# A nanobody against a DUF1326 domain-containing protein

The starting design is a nanobody set against a DUF1326 domain-containing protein from Pseudomonadota, with CDR3 along a target helix and CDR2 over the adjoining loops. All structures and effects on binding described here are computed predictions, not measurements.

Target sequence: MAEKHNWQLNGTYFETCNCETACPCVWFNPPSEGDCKLFIAWHIDTGHFNDIPLEDLNVGLACFSPGHMKDGNWQVALYLDERANQAQQEALTTIYGGKVGGHLAVLMSFVGEVLGVKTVPMEYKEEGKKRSLVIPHIAAAEIEAIEGTSGREATITNPPLCVVPSHPAVVARSKKYTYQDFTFNWEISDRNGYFSPFTYQP

Starting design: QWQLVESGGGLVQAGGSLRLSCTASGFSVKNYNSGWYRQTAGNEREWVAFIYINGGTNYADSVKGRFTISRDNAKNTVYLQMNSLKPEDTAVYYCAAIDLDRWSFSWGQGTPVTVSS

In silico complex, binder last:
């Protein structure tokens, strides 16, 4: 039985996938290639789960959707920052397992199969228009904001299929997106990316 | 707008069976992911089973092999067949559908199930 918990996460979210920029899936249009090969990165700036602090930790999610993301039945692998101690790993697994409400409970309701949860080294970088996360031997995701009119970033706000519900998302394009774990081996570039702040709570 | 109405709960002895129904209005169940959750007092709702738009299903480990989710698109209804019930299955059972406009669950009012030893 799920217990009630006091938690909140704030930080930076980014994603990249195999669809064209800007991703048709967020508008309920068909995915560019019929499926979705998605990687999501969260960098936690501030956060807690009950008395357990969670700041400065990273979380990654690899996701394969056999059709449109809205149709569900995803295969996912969750990656937790190796700098997390055991209590922090349990807290993140509980939150990102969708067991304690909020945005992640809705997100995880789309999951048909969890392929694994791994604790791994992760290197997150944020440099102006760029966001990257590297998991050695498993994943490298690097995106850069596209230049909008007058040199400003292009954004989407409140699309029908939510990227991050409380914040505009900056439209980006991958410079590099590789993923190799389980049965997957993806090598993708020059395709969709988004980044934004995120705020999650129950 | 969206409404979900559960029925079929009640009191049953351990080892027995119940079938819960969830009738939807305001949307077609064939077009949205939906499922069942359950809740005991003082705890958060616990996921039980889900049925996806493409007809695939998924179950919590605690109910796998005993519970079966299905849907009847013509009746706009999602079912939960609960077999081999145990006292620990005692809860209020809620039907849920994913409301993508609000990025949230749309919930029914719940139907209580009590499994006596």
């Amino acid at each position: 039985m799920a217990e009630k918990h006091n938690w909140q996460l704030n930080g930076t979210y980014f994603e990249t996938c195999n669809c064209e920029t800007a991703c048709p899936c967020v508008w309920f249009n068909p995915p560019s290639e019929g499926d979705c090969k998605l990687f999501i990165a969260w960098h936690i700036d501030t956060g807690h789960f009950n008395d357990i602090p969670l700041e400065d930790l990273n979380v990654g999610l690899a996701c394969f959707s056999p059709g449109h993301m809205k149709d569900g039945n995803w295969q996912v692998a969750l990656y937790l920052d190796e700098r997390a101690n055991q209590a922090q790993q349990e807290a993140l697994t509980t939150i990102y397992g969708g067991k304690v409400g909020g945005h992640l409970a809705v997100l995880m309701s789309f999951v048909g199969e969890v392929l694994g949860v791994k604790t791994v080294p992760m290197e997150y970088k944020e440099e102006g228009k760029k966001r990257s996360l590297v998991i050695p031997h498993i994943a490298a995701a690097e995106i850069e904001a596209i230049e909008g009119t007058s040199g400003r970033e292009a954004t989407i706000t409140n699309p029908p299929l939510c990227v991050v519900p409380s914040h505009p998302a900056v439209v980006a394009r991958s410079k590099k997106y590789t993923y190799q774990d389980f049965t997957f081996n993806w090598e993708i570039s020059d395709r969709n990316g988004y980044f934004s702040p995120f705020t999650y709570q129950p | 707008q969206w409404q979900l109405v559960e029925s079929g709960g009640g009191l049953v002895q351990a080892g027995g069976s119940l079938r819960l129904s969830c009738t939807a209005s305001g949307f077609s169940v064939k077009n949205y992911n939906s499922g069942w959750y359950r809740q005991t007092a003082g705890n958060e709702r616990e996921w039980v089973a889900f049925i996806y738009i493409n007809g695939g299903t998924n179950y919590a480990d605690s109910v796998k092999g005993r519970f079966t989710i299905s849907r009847d698109n013509a009746k706009n209804t999602v079912y939960l067949q609960m077999n081999s019930l145990k006292p620990e299955d005692t809860a209020v059972y809620y039907c849920a559908a994913i409301d993508l406009d609000r990025w949230s669950f749309s919930w029914g009012q719940g139907t209580p199930v009590t499994v006596s030893s």

The target's helical stretch runs from H103 to F110, with V111–G112 and K70–N73 close by. Numbering is sequential along each chain and follows no antibody scheme. Every change is in the binder.

## 1. N54→G, L100→I, W103→F

N54 grazes target N73, and L100 rests on target F28. W103 hydrogen-bonds to target H103 and nestles among V106, L107, F110, L161 and C162.

The variant is inferior to the start by the score and is dropped. It cannot be placed reliably. Phenylalanine lacks tryptophan's bulk and hydrogen-bond donor, which may contribute, but no change is isolated.

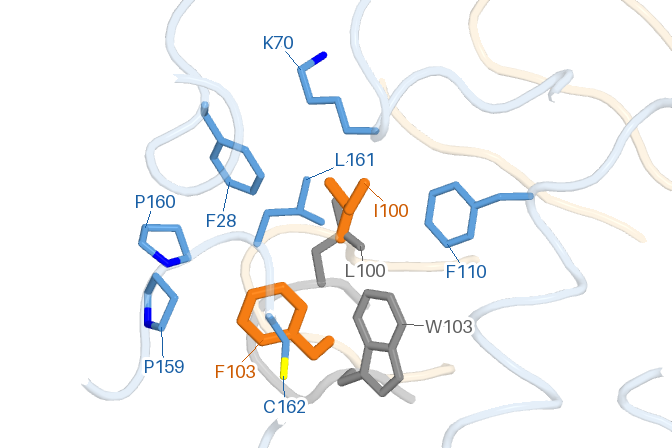
W103→F and L100→I overlaid on the earlier pose near target F28, F110 and L161, with old side chains gray, new ones orange and target residues blue. Only one of the repeated predictions is pictured each time, with dashes for its possible hydrogen bonds; some don't hold up in repeat predictions, and the text doesn't count them.

## 2. N33→I, F50→Y, Y52→I

N33 hydrogen-bonds to the target backbone at K70, and F50 leans on target S109. Y52 covers target G72, N73, F110 and G112 and bonds to the V111 backbone.

By the score this set is inferior, so the start stays. No dependable binding mode emerges, possibly because isoleucine cannot supply either side-chain hydrogen bond.

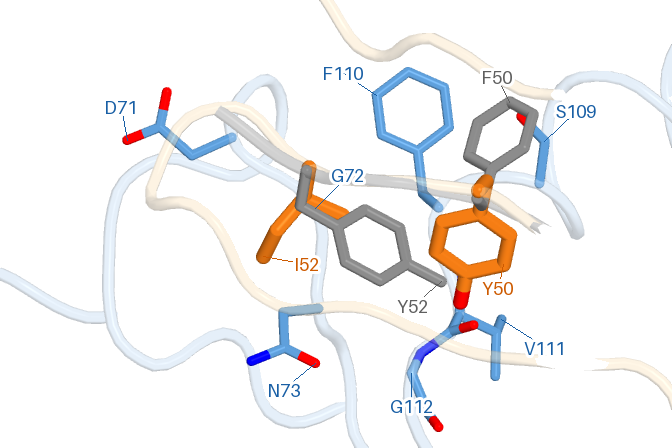
Y52→I and F50→Y overlaid on the earlier pose near target G72, S109 and V111.

## 3. Y52→N

Asparagine replaces the tyrosine that spans target G72–N73 and F110–G112.

The result is inferior by the score and is not kept. Its position on the target is uncertain. With the starting neighbors around it, the smaller side chain apparently cannot make up for the ring's contacts.

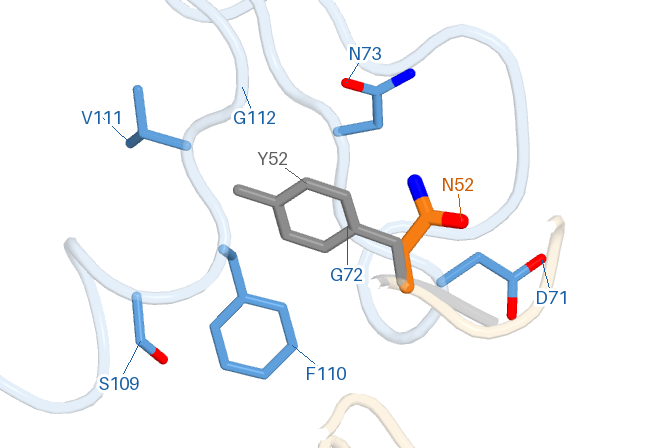
Y52→N overlaid on the earlier pose near target N73, F110 and V111.

## 4. Y52→N, I98→V, W103→Y

Y52 bridges the target loops, I98 touches target V106 and F110, and W103 lies between the target helix and L161–C162.

The start remains the best design so far, as this variant is inferior by the score. No trustworthy pose is available, and because Y52→N is unfavorable alone here, the other changes cannot be judged.

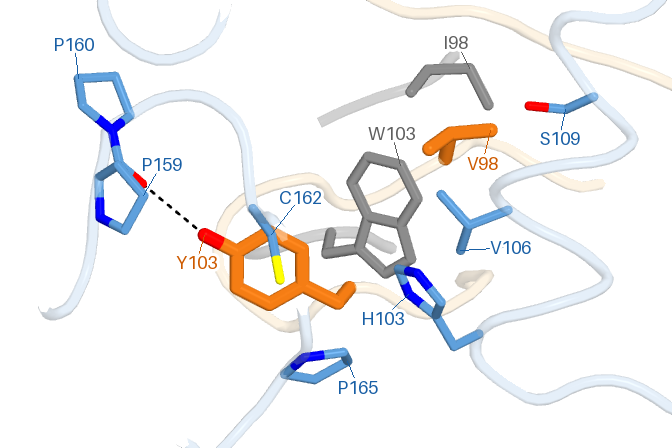
W103→Y and I98→V near target H103, V106 and S109.

## 5. F50→H, I53→E, N58→L

F50 contacts target S109, I53 contacts target D71, and N58 hydrogen-bonds to the target backbone at V111 and G112.

This variant is superior by the score, and all three changes carry forward. H50 still rests on target S109 and adds a hydrogen bond to its backbone. E53 forms a salt bridge with target K70, and L58 lies against target N73 and G112. Binder Y52 shifts its backbone bond from target V111 to S109. The added polar pairings may help, though no single change can be credited.

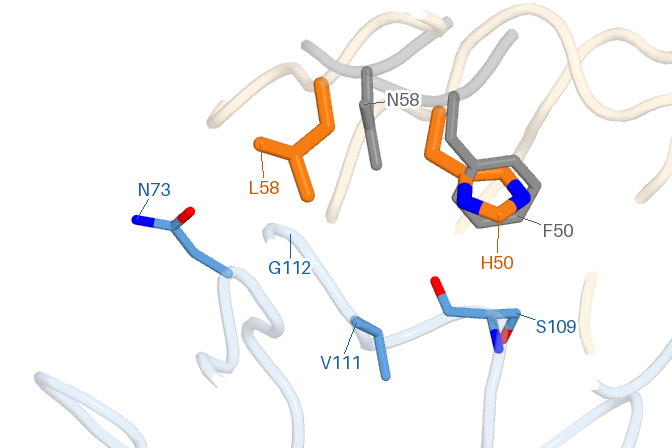
N58→L and F50→H near target N73, S109 and G112.

## 6. Y52→N, E53→I, N54→G

Y52 now touches target D71, G72 and F110 and bonds to the S109 backbone. E53 pairs with target K70, and N54 rests on target D71.

Far superior by the score, this becomes the best design so far. N52 hydrogen-bonds to the target backbone at N73, F110 and V111. The restored I53 contacts target D71, with which G54 makes a backbone-to-backbone bond. Binder N33 gains hydrogen bonds to target S109, while L58 leaves target N73 and G112.

Y52→N was unfavorable in variant 3, which lacked H50, G54 and L58. Its value probably depends on those neighbors: glycine, for example, may let CDR2 approach closely enough for the short amide to reach the target backbone.

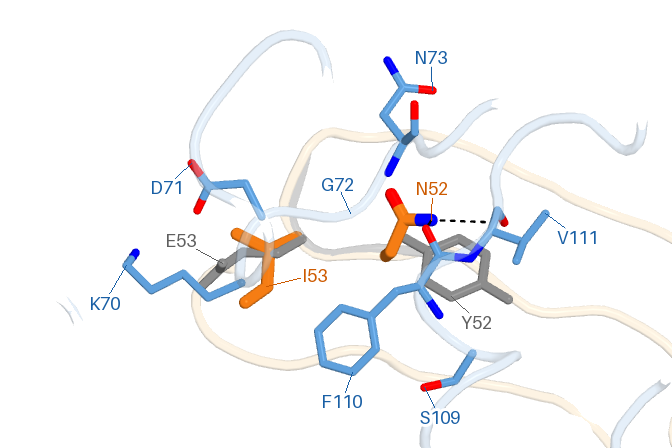
Y52→N and E53→I near target D71, N73 and F110, with the old binder overlaid on the new pose.

## 7. N31→D, H50→F, L58→N

N31 has no consistent target contact. H50 bonds to the target backbone at S109 and V111, and L58 sits against target V111 and V114.

The combination is far inferior by the score and is discarded. F50 touches target M108 and S109 without hydrogen bonding, N58 only skims target V111 and G112, and D31 remains unengaged. Losing both the histidine's bonds and the leucine's nonpolar contact is a likely cause.

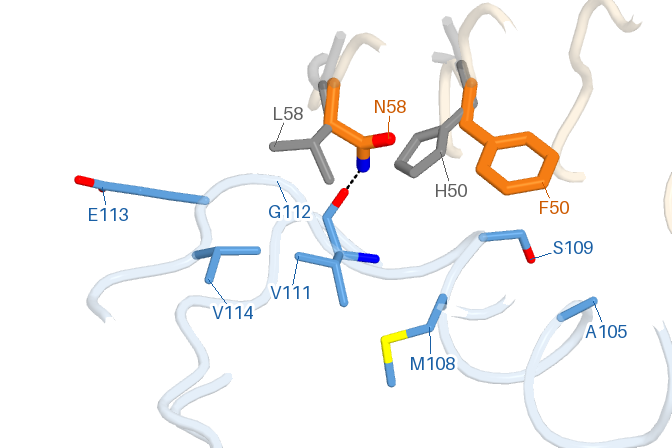
H50→F and L58→N near target S109, V111 and V114.

## 8. I98→V

I98, which now rests on target S109, is shortened by one carbon.

The change proves superior by the score and is kept. V98 only brushes target V106 and S109, so the contacts do not explain the gain.

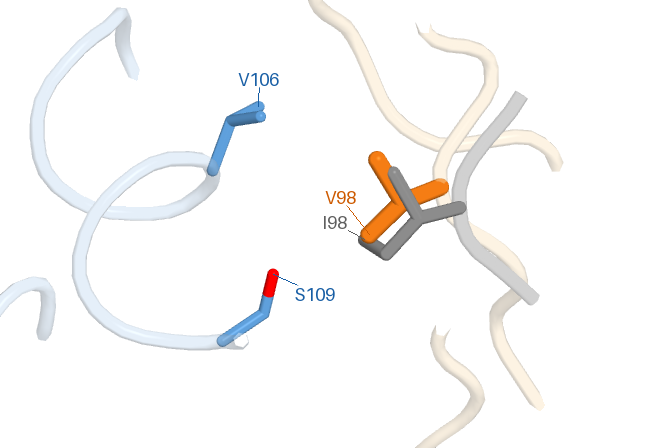
I98→V beside target V106 and S109.

## 9. G54→R, L100→F, S104→I

G54 shares a backbone bond with target D71, L100 contacts target F110, and S104 grazes target V106.

By the score the variant is far inferior, and it is set aside. R54 retains the backbone bond, adds a salt bridge to target D71 and reaches P66 and N73. F100 and I104 keep their predecessors' partners. These contacts leave the decline unexplained, and show that more contacts need not mean stronger predicted binding.

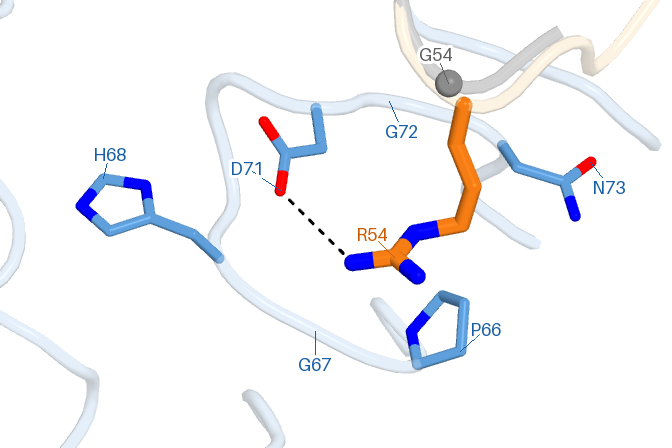
G54→R near target P66, D71 and N73.

## 10. H50→Q, G56→E, L58→R

H50 bonds to the target backbone at S109 and V111, G56 lightly touches target N73, and L58 rests on target V111.

These changes are far inferior by the score, and none is retained. The binder adopts a different pose. Q50 bonds only to target V111, E56 has no regular partner, and R58 meets target D71 and F110 and bonds to the S109 backbone. The shift suggests that the altered CDR2 no longer suits its former seat.

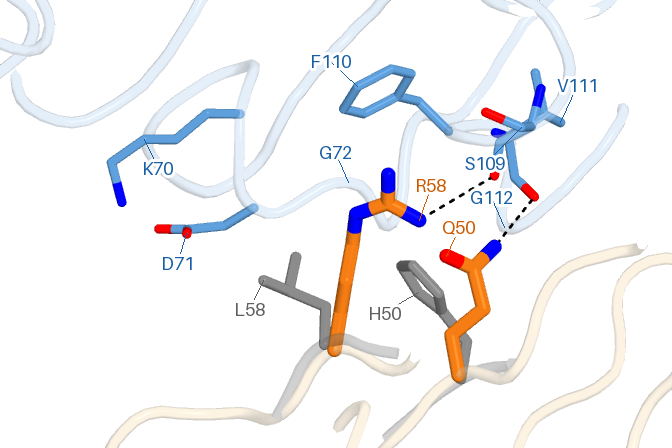
L58→R and H50→Q near target D71, S109 and V111, with the old binder overlaid on the new pose.

## 11. T57→R

T57 makes only glancing contact with target G112.

The variant is about level with the best design so far by the score, so threonine stays. R57 is just as peripheral, which probably explains the tolerance. Binder E44 gains a contact with target E3, without evident benefit.

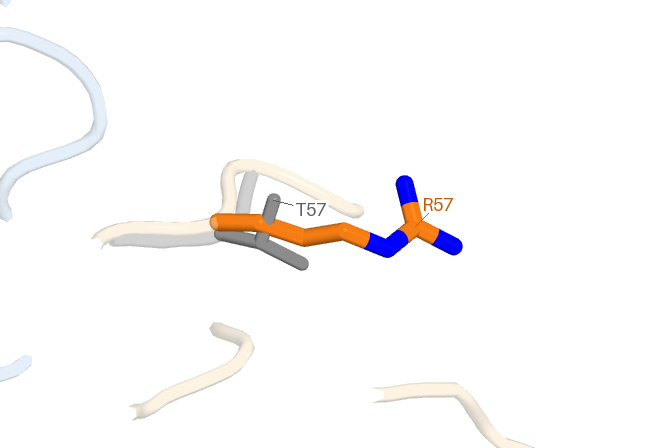
T57→R, with no target residue close enough to draw.

## 12. G56→L, V98→Y, W103→K

G56 skims target N73, and V98 skims target V106 and S109. W103 hydrogen-bonds to target H103 and lies against V106, L107 and C162.

This set is rejected as far inferior by the score, and its placement is unresolved. Lysine would bring charge to a largely nonpolar patch, and the other two changes may add crowding.

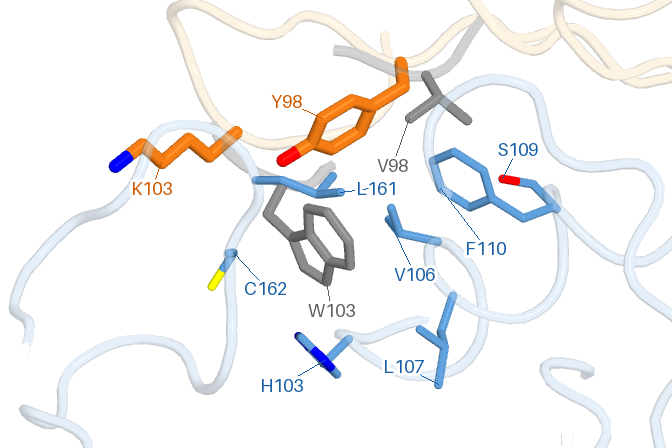
W103→K and V98→Y overlaid on the earlier pose near target H103, V106 and L107.

## 13. N33→W, G54→H, V98→W

N33 hydrogen-bonds to target S109 and touches F110. G54 bonds to the backbone of target D71, and V98 brushes the target helix.

The outcome is far inferior by the score, and nothing carries forward. No reliable complex is predicted, perhaps because three larger side chains cannot fit where the chains approach closely.

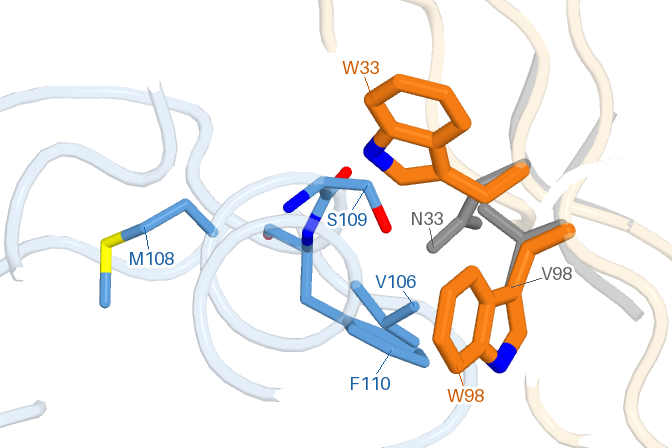
N33→W and V98→W overlaid on the earlier pose near target V106, S109 and F110.

## 14. N33→D, G54→N, F105→Y

N33 and G54 hydrogen-bond to target S109 and D71 respectively, while F105 covers target A105 and V106.

The variant comes out far inferior by the score and is dropped, with no settled pose. Aspartate's lack of a side-chain donor, reduced flexibility at position 54, or a hydroxyl beside nonpolar residues could each contribute.

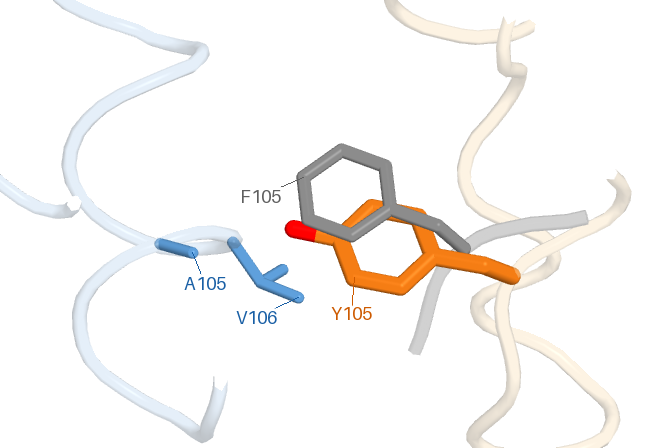
F105→Y overlaid on the earlier pose beside target A105 and V106.

## 15. L58→K

L58 makes a nonpolar contact with target V111.

Lysine is far inferior by the score, so leucine stays. The binder cannot be positioned with confidence. A charged group probably suits this surface poorly, consistent with the declines in variants 7 and 10, which also put polar residues here.

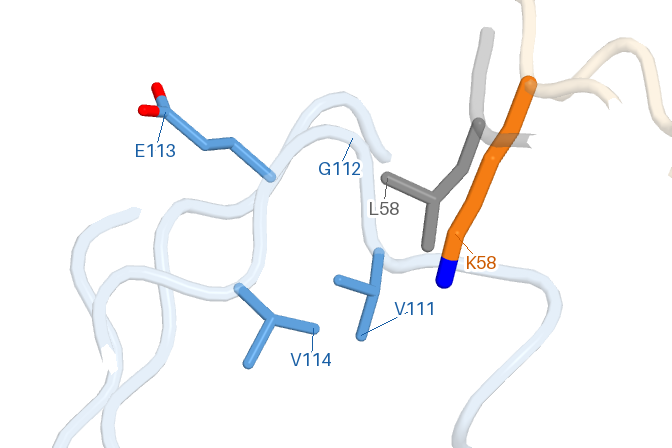
L58→K near target V111, G112 and V114.

## 16. G56→E

G56 sits just within reach of target N73.

By the score glutamate is far inferior, and glycine remains. The prediction yields no clear pose. Every variant replacing G56 fares poorly, suggesting that this spot lacks room or needs a backbone shape that glycine adopts easily.

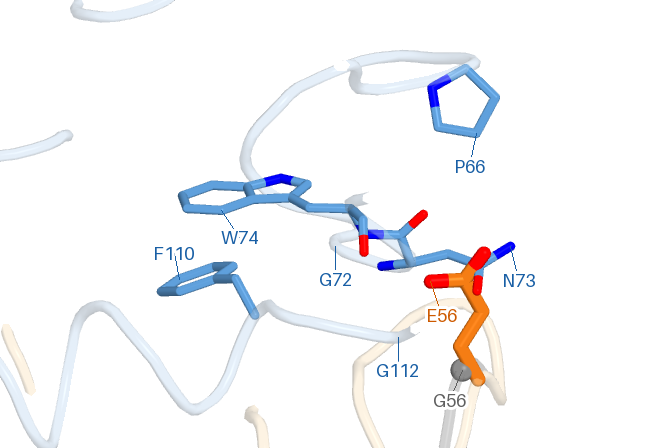
G56→E overlaid on the earlier pose near target G72, N73 and W74.

## The best design and what the target wants

Variant 8 is the best overall. It carries F50→H, Y52→N, N54→G, N58→L and I98→V, is far superior to the start by the score, and has a confidently predicted interface.

Final design: QWQLVESGGGLVQAGGSLRLSCTASGFSVKNYNSGWYRQTAGNEREWVAHINIGGGTLYADSVKGRFTISRDNAKNTVYLQMNSLKPEDTAVYYCAAVDLDRWSFSWGQGTPVTVSS

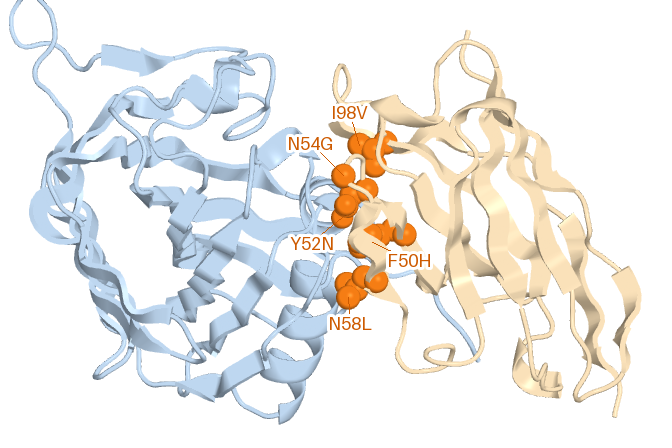
The whole final complex, with the target pale blue, the binder pale orange and side chains that differ from the start as orange spheres.

The predictions favor compact polar side chains that hydrogen-bond to exposed target backbone: binder N33, H50 and N52 together engage target N73 and S109–V111. N52 is favored in the company of H50, G54 and L58, so these are best treated as a set.

Around that center, they favor nonpolar contacts, with binder L58 on target V111, L100 on target F110, and the aromatic W103 and F105 along the target helix. The last three were changed only in combinations, so their individual importance is inferred. Small residues suit the remaining spots: glycine at binder positions 54 and 56, and valine at 98. Position 57 tolerates arginine.

The predictions argue against lysine at 58 and glutamate at 56. Less directly, they disfavor added bulk at 33, 54 or 98 and replacing W103. A new salt bridge is no guarantee of better predicted binding on this surface.